# Mutating a minibinder against a DUF669 domain-containing protein

The target was a DUF669 domain-containing protein: MSLLRNQKIRLNEMSNVMFVYNEELALSAGQSGFITESGAYIITISEAKFTTGKGGACFIEFSGESNDGRKVNYLSVCYKKNDGMDNQYGINMINAIIGCAGVKQLSYITKDDNTFIAPELTGKTVGLVLQKTLRTKKSDGNDTFGFDIRIPFIAKTSQTLQELKEGKVAETINNIVSNLKDRDERKKSHNNSNDNCYDSNMQPNQFDDNFSPF

The starting minibinder was: DEAERLAEAERLFDEFKQSNGKSASAFLKAQDQMIALGRAYNRNGSDDEDFDELARQFFRLIFGPQ

A model of the two together, with the target as the first chain:
């Protein structure tokens, strides 16, 4: 029996080291598998669906996954207000998103009885600047958070559509992200305005639960 | 007050334009006012043509004609 022949294998086995602490892996194990921070992300859209809020407002709602495998749900844009009139801000945002995704139109197909999806966006990749918005759950008063789409960009180049058209280097998104802070809409002191308590045309009430830590 | 928020949004958007698109702080603050206005208009069941025009100009500056 040759101890020299087995020494390489036995050193691994006799070290009794099964795992070595890796700070990056330990910090990653604390991740929920979801996006949890404000920032710029390259998102592959899993599904875009048309939804209606409780008051009758109409939304397009995105689900997707960043290049690093983290998921995000309930990214919504309101295009029609509760009174049935166009939401011009939301329509412009949708046009910017599809322009950055390379999509020329949105149609809809019926997925289920009350579920309509935009098939043109499935599998498309778009850059999104997402802002974490801190909220208080109406059901129990606990803290939660969601994300708001601040600005889309072209995934391949990080350019806005205007930068692409002008032949400029990507600059705007980096500047925005460097100044981006979480928005705090939680209830606080008597100094808070009622803007922190109402969210009617940009996000349905159910979105305040969809980004809890899981 | 919606009129005050609209005036502030217009001022912040002008600041962004005068910076040749460099003031990300002005961009974000203008957008914050526009989001708050959109929520208020939906809550009140109202429209504002000046807000709609500001929204078009805001997006045109960043994304150009589609």

All structures and effects on binding here were predicted, so they are informed guesses rather than measurements.

## Step 1

The first mutation changed binder arginine 43 to phenylalanine in helix 2, where the arginine had no lasting target contact. The modelled interface deteriorated. Phe43 only grazed target Asn82, so the mutation probably exposed a hydrophobic ring for little return.

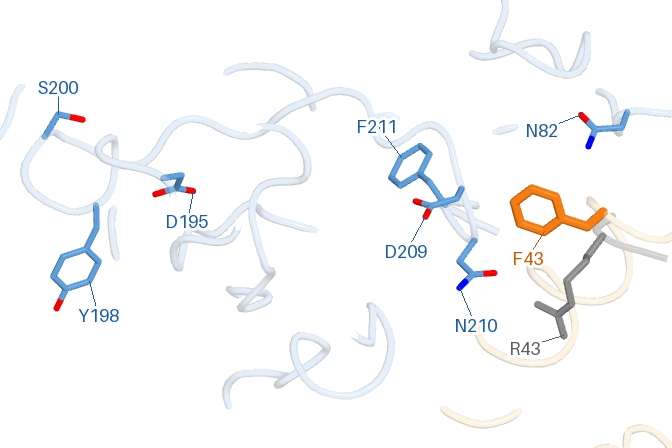
Arginine 43 to phenylalanine near target Asn82, with the old side chain gray, the new one orange and target residues blue. In every panel, a dashed line is a polar contact in that particular model; the description keeps to bonds found in a majority of the models.

## Step 2

Two helix 2 mutations came together, isoleucine 35 to tyrosine and glycine 38 to aspartate. Ile35 had brushed target Tyr89, Arg150 and Arg183, while Gly38 had no regular partner.

The result was a poorer modelled interface. Asp38 hydrogen-bonded to target Asn87, but Tyr35 kept only the faint Arg183 contact, and binder Ala55 lost its backbone bond to target Asn92. The new bond apparently could not offset a disturbed fit.

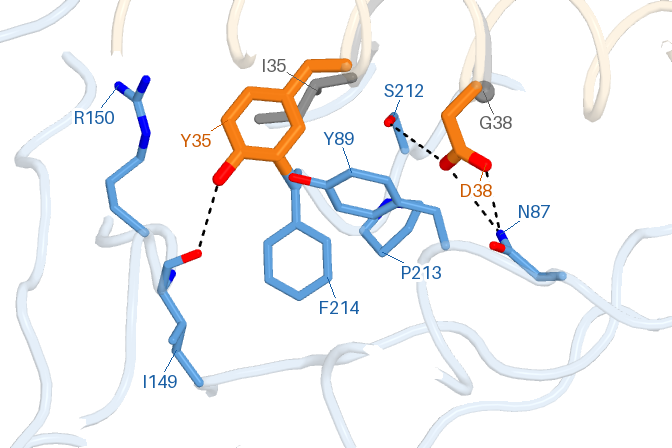
Isoleucine 35 to tyrosine and glycine 38 to aspartate, with target Asn87, Tyr89 and Arg150.

## Step 3

Arginine 43 to phenylalanine returned alongside glycine 64 to serine. Gly64, in the binder's tail, had hydrogen-bonded through its backbone to target Gln162.

Again the modelled interface deteriorated. Ser64 rested against target Gln162 and bonded to Lys165, but binder Asp32 lost its salt bridge to target Arg183. Since Phe43 had been unfavorable alone, serine was not necessarily at fault.

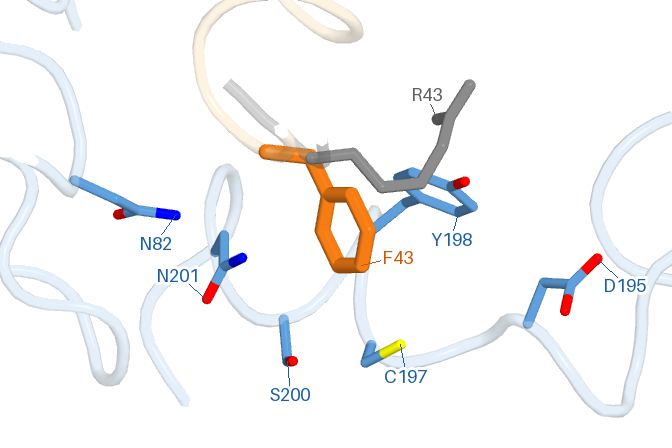
Arginine 43 to phenylalanine, with target Asn82 and Asn201.

## Step 4

This step changed arginine 5 to methionine in helix 1, which lacked target contacts, and leucine 28 to methionine in helix 2. Leu28 had nestled against target Ile176, Asn179 and Leu180, its backbone bonded to Arg150.

The modelled interface deteriorated sharply. Met5 found no partner, Met28 lost Ile176, and binder Ile62 lost its contacts with target Thr160. Branched leucine may have fitted better than flexible methionine, though the mutations were not separated.

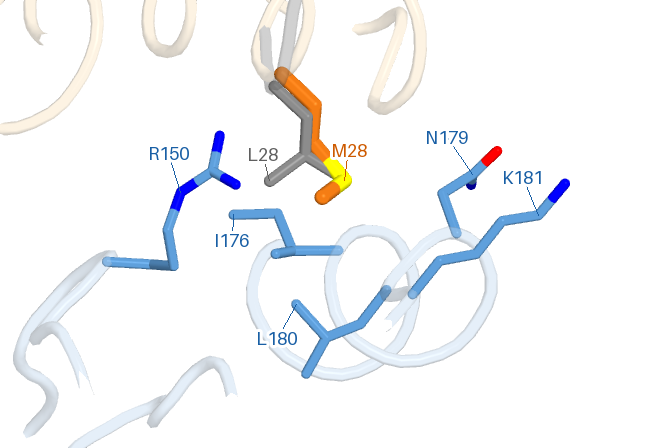
Leucine 28 to methionine, with target Arg150, Ile176, Asn179 and Leu180.

## Step 5

Next came proline 65 to valine in the tail, where proline had only skimmed target Lys165. The modelled interface improved, and this design became the running best.

Val65 settled against Asn95 and Ala96 on a target helix, and binder Gly64 gained a backbone bond to target Lys165. Removing proline's ring probably freed the tail to place a small hydrophobic group on that helix.

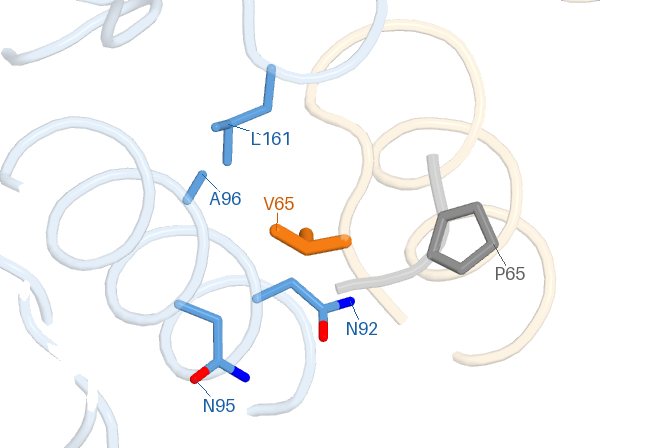
Proline 65 to valine near target Asn95 and Ala96, with the old binder overlaid on the new pose.

## Step 6

Helix 2 received methionine 34 to glutamate and arginine 39 to leucine. Met34 had lain against target Tyr89. Arg39 had formed a salt bridge with target Glu185 and touched Phe214, close to the like charges of Arg135 and Arg183.

The modelled interface deteriorated severely. The binder could no longer be placed reliably, leaving no contacts to interpret. Forcing a charge into the packing around Tyr89 was a plausible but unproven cause.

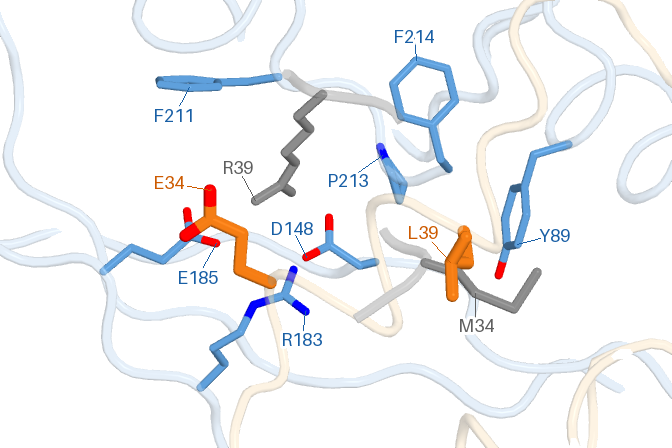
Methionine 34 to glutamate and arginine 39 to leucine, overlaid on the earlier pose, with target Tyr89 and Glu185.

## Step 7

The mutation was asparagine 20 to arginine, at a binder loop position with no persistent target contact. The modelled interface was essentially unchanged. Arginine also found no partner, presumably remaining in solvent.

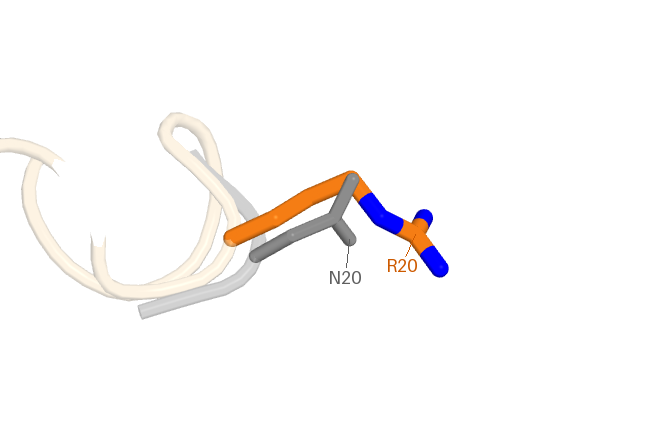
Asparagine 20 to arginine, with no target residue near enough to show.

## Step 8

Arginine 56 to phenylalanine and phenylalanine 63 to valine both altered helix 3. Arg56 had leaned on target Gln88, and Phe63 had covered a hydrophobic target patch of Met93, Ala96, Ile151 and Pro152.

With this pair, the modelled interface deteriorated. Phe56 still met Gln88, while Val63 gained a backbone bond to target Gln162 but lost Met93. Valine was probably too small for the patch, although Phe56 may have contributed.

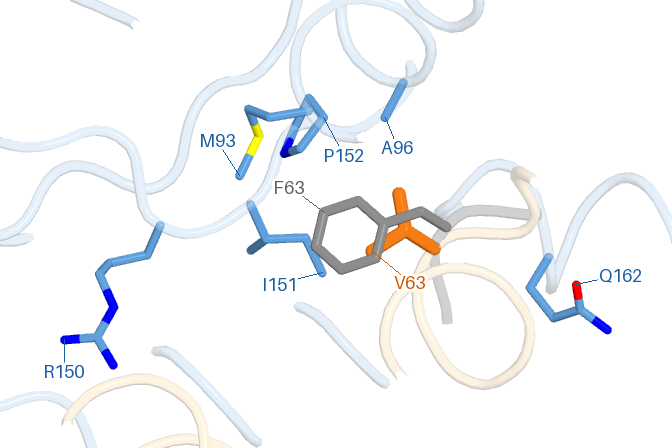
Phenylalanine 63 to valine, with target Met93, Ala96, Ile151 and Pro152.

## Step 9

Methionine 34 to isoleucine was paired with serine 46 to tyrosine. Met34 had contacted target Tyr89, and the loop residue Ser46 had made a backbone bond to target Lys81.

A large deterioration of the modelled interface followed. Ile34 kept Tyr89 and added target Phe214, but Tyr46 lost the Lys81 bond, and binder Asp52 and Ala55 parted from target Gln88 and Tyr89, respectively. Either isoleucine's branching or tyrosine's bulk could have shifted helix 3.

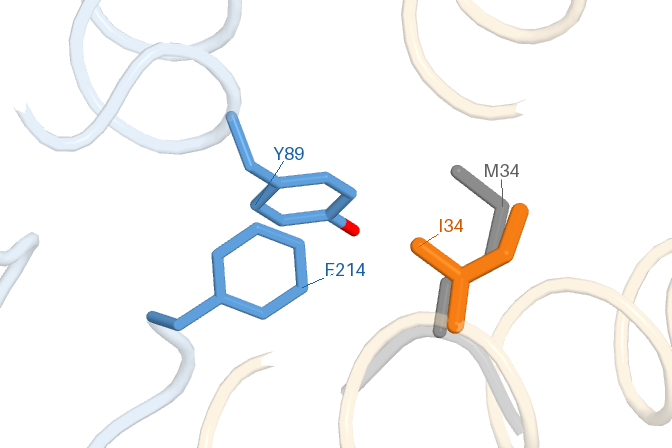
Methionine 34 to isoleucine, with target Tyr89 and Phe214.

## Step 10

This step combined serine 25 to lysine and asparagine 42 to alanine in helix 2. Ser25 had grazed target Asn179, while Asn42 had touched target Lys81 and bonded to the backbone of Asn82.

The modelled interface improved, so both mutations entered the running best. Lys25 still only grazed Asn179. Ala42 kept Lys81, and the binder backbone at positions 42 and 43 now bonded to Asn82. A smaller side chain may have let the chains approach, though its effect was not isolated.

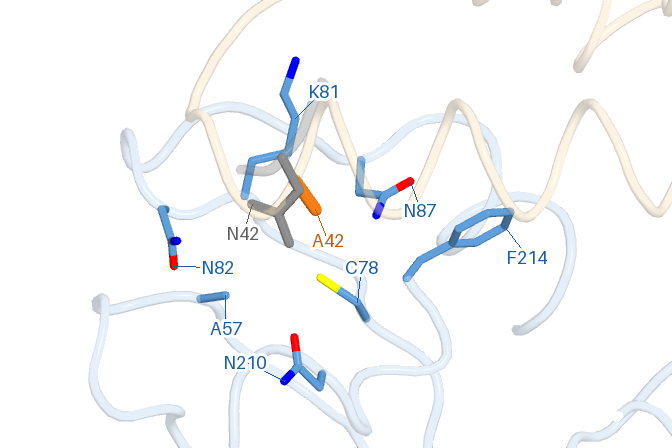
Asparagine 42 to alanine, with target Lys81 and Asn82.

## Step 11

Arginine 39 to glutamine came with alanine 55 to valine. Arg39 had paired with target Glu185 and bonded to the Ser212 backbone, near the positive Arg135 and Arg183. Ala55, in helix 3, had touched target Tyr89.

Together they improved the modelled interface and were carried forward. Gln39 held no lasting contact, while Val55 reached target Gln88 as well as Tyr89. Fuller packing or reduced repulsion could have explained the gain, which came despite binder Leu28 losing target Ile176.

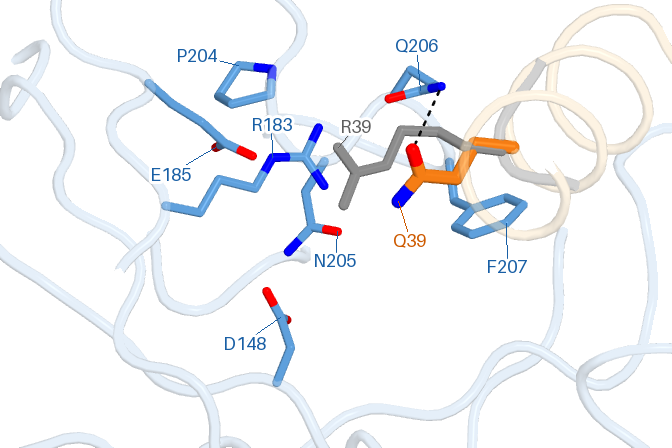
Arginine 39 to glutamine, with target Asp148, Arg183 and Glu185.

## Step 12

The mutations were glutamine 31 to serine and alanine 42 to valine. Gln31, in helix 2, had hydrogen-bonded to target Tyr89 and Arg150, and Ala42 had met target Lys81 and Asn82.

The modelled interface held about level, and neither was kept. Ser31 retained only a bond to Arg150, whereas Val42 added target Cys78 and Asn87. Loss and gain may have cancelled.

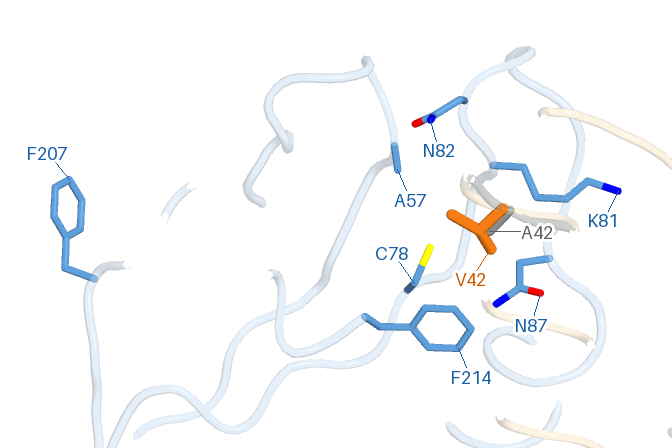
Alanine 42 to valine, with target Cys78, Lys81, Asn82 and Asn87.

## Step 13

Alanine 42 to valine was repeated beside target Lys81, now with glutamine 39 to glutamate at a position lacking a partner. Little changed in the modelled interface, and the running best stood. Glu39 touched target Tyr198, and Val42 added target Cys78, Asn87 and Cys197. These extra contacts apparently offered no net benefit.

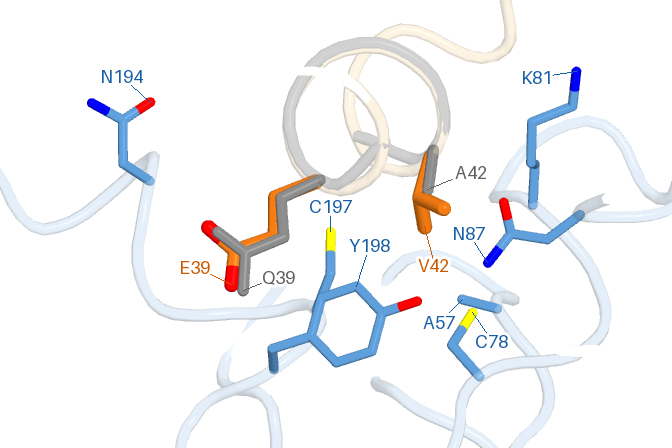
Alanine 42 to valine and glutamine 39 to glutamate, with target Cys78, Lys81 and Tyr198.

## Step 14

A lone reversal, glutamine 39 to arginine, replaced the unengaged glutamine. The modelled interface stayed much the same, so Gln39 remained.

Arg39 formed salt bridges with target Asp148 and Glu185, perhaps offset by repulsion from Arg135 and Arg183. This neutral reversal pointed to binder Val55 as the likely source of the gain in step 11.

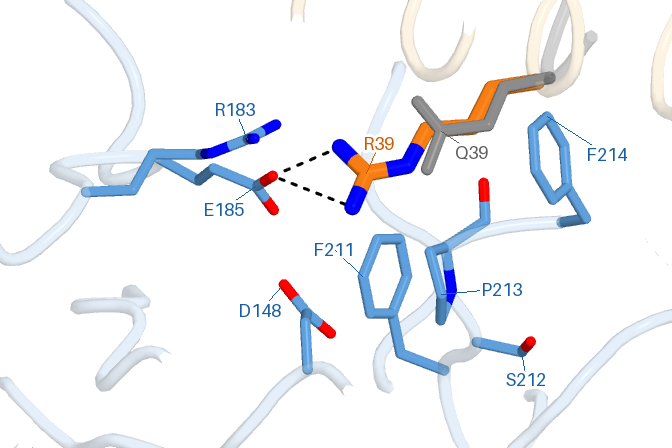
Glutamine 39 to arginine, with target Asp148, Arg183 and Glu185.

## Step 15

Alanine 42 to asparagine accompanied glycine 64 to arginine. The old residues had made backbone bonds to target Asn82 and Lys165, respectively.

The modelled interface deteriorated greatly. Asn42 still bonded to Asn82, but binder Arg43 no longer did. Arg64 bonded to target Gln162 while placing its positive charge beside Lys165. Repulsion, lost glycine flexibility and a looser fit at Asn82 were all possible causes.

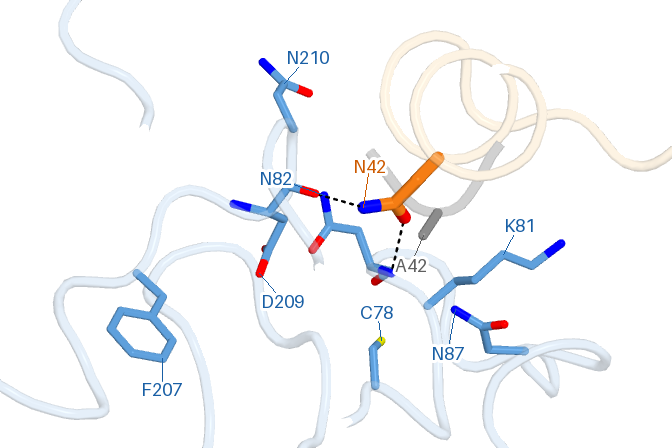
Alanine 42 to asparagine, with target Lys81 and Asn82.

## Step 16

Arginine 60 to glutamine and leucine 61 to isoleucine changed helix 3 residues that had only brushed target Gln162. The modelled interface was about as before, and neither was adopted. Both replacements touched Gln162 just as lightly, suggesting peripheral positions.

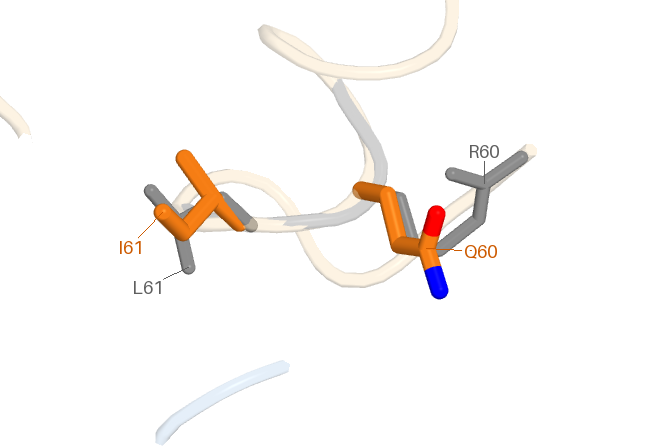
Arginine 60 to glutamine and leucine 61 to isoleucine, with no target residue near enough to show.

## The overall best and what the predictions favored

The design from step 11 was the overall best, carrying Lys25, Gln39, Ala42, Val55 and Val65. Its modelled interface was confidently predicted and greatly improved over the start.

Its sequence was: DEAERLAEAERLFDEFKQSNGKSAKAFLKAQDQMIALGQAYARNGSDDEDFDELVRQFFRLIFGVQ

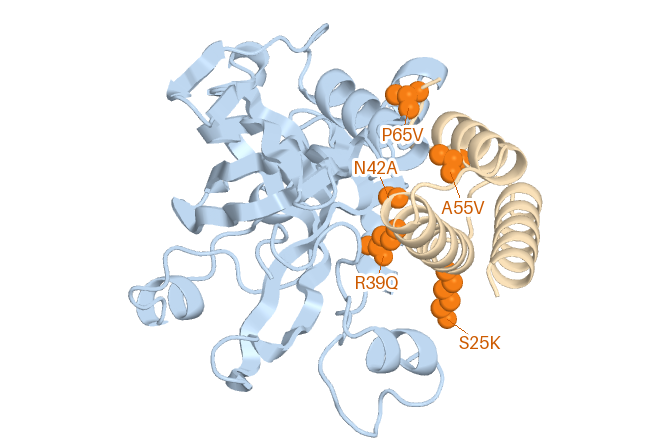
The final complex, with the target pale blue, the binder pale orange and mutated side chains as orange spheres.

The predictions favored hydrophobic coverage of the target surface from Gln88 to Ala96, supplied by binder Met34, Ile35, Val55, Phe59, Phe63 and Val65. Valine at 55 and 65 had the clearest support, and position 63 appeared to prefer a large ring. Binder Ala24, Phe27 and Leu28 covered a second target patch around Ile176 and Asn179.

Polar contacts framed this packing. Binder Gln31 and Asp32 engaged target Arg150, while binder Lys22 and Asp47 formed salt bridges with target Glu171 and Lys81. Alanine or valine at binder position 42 allowed backbone pairing with target Asn82.

The predictions disfavored phenylalanine at binder position 43. Less certainly, because these came in pairs, they disfavored replacing Leu28 or Met34, shrinking Phe63, tyrosine at 35 or 46, aspartate at 38, and a positive charge at 64 beside target Lys165.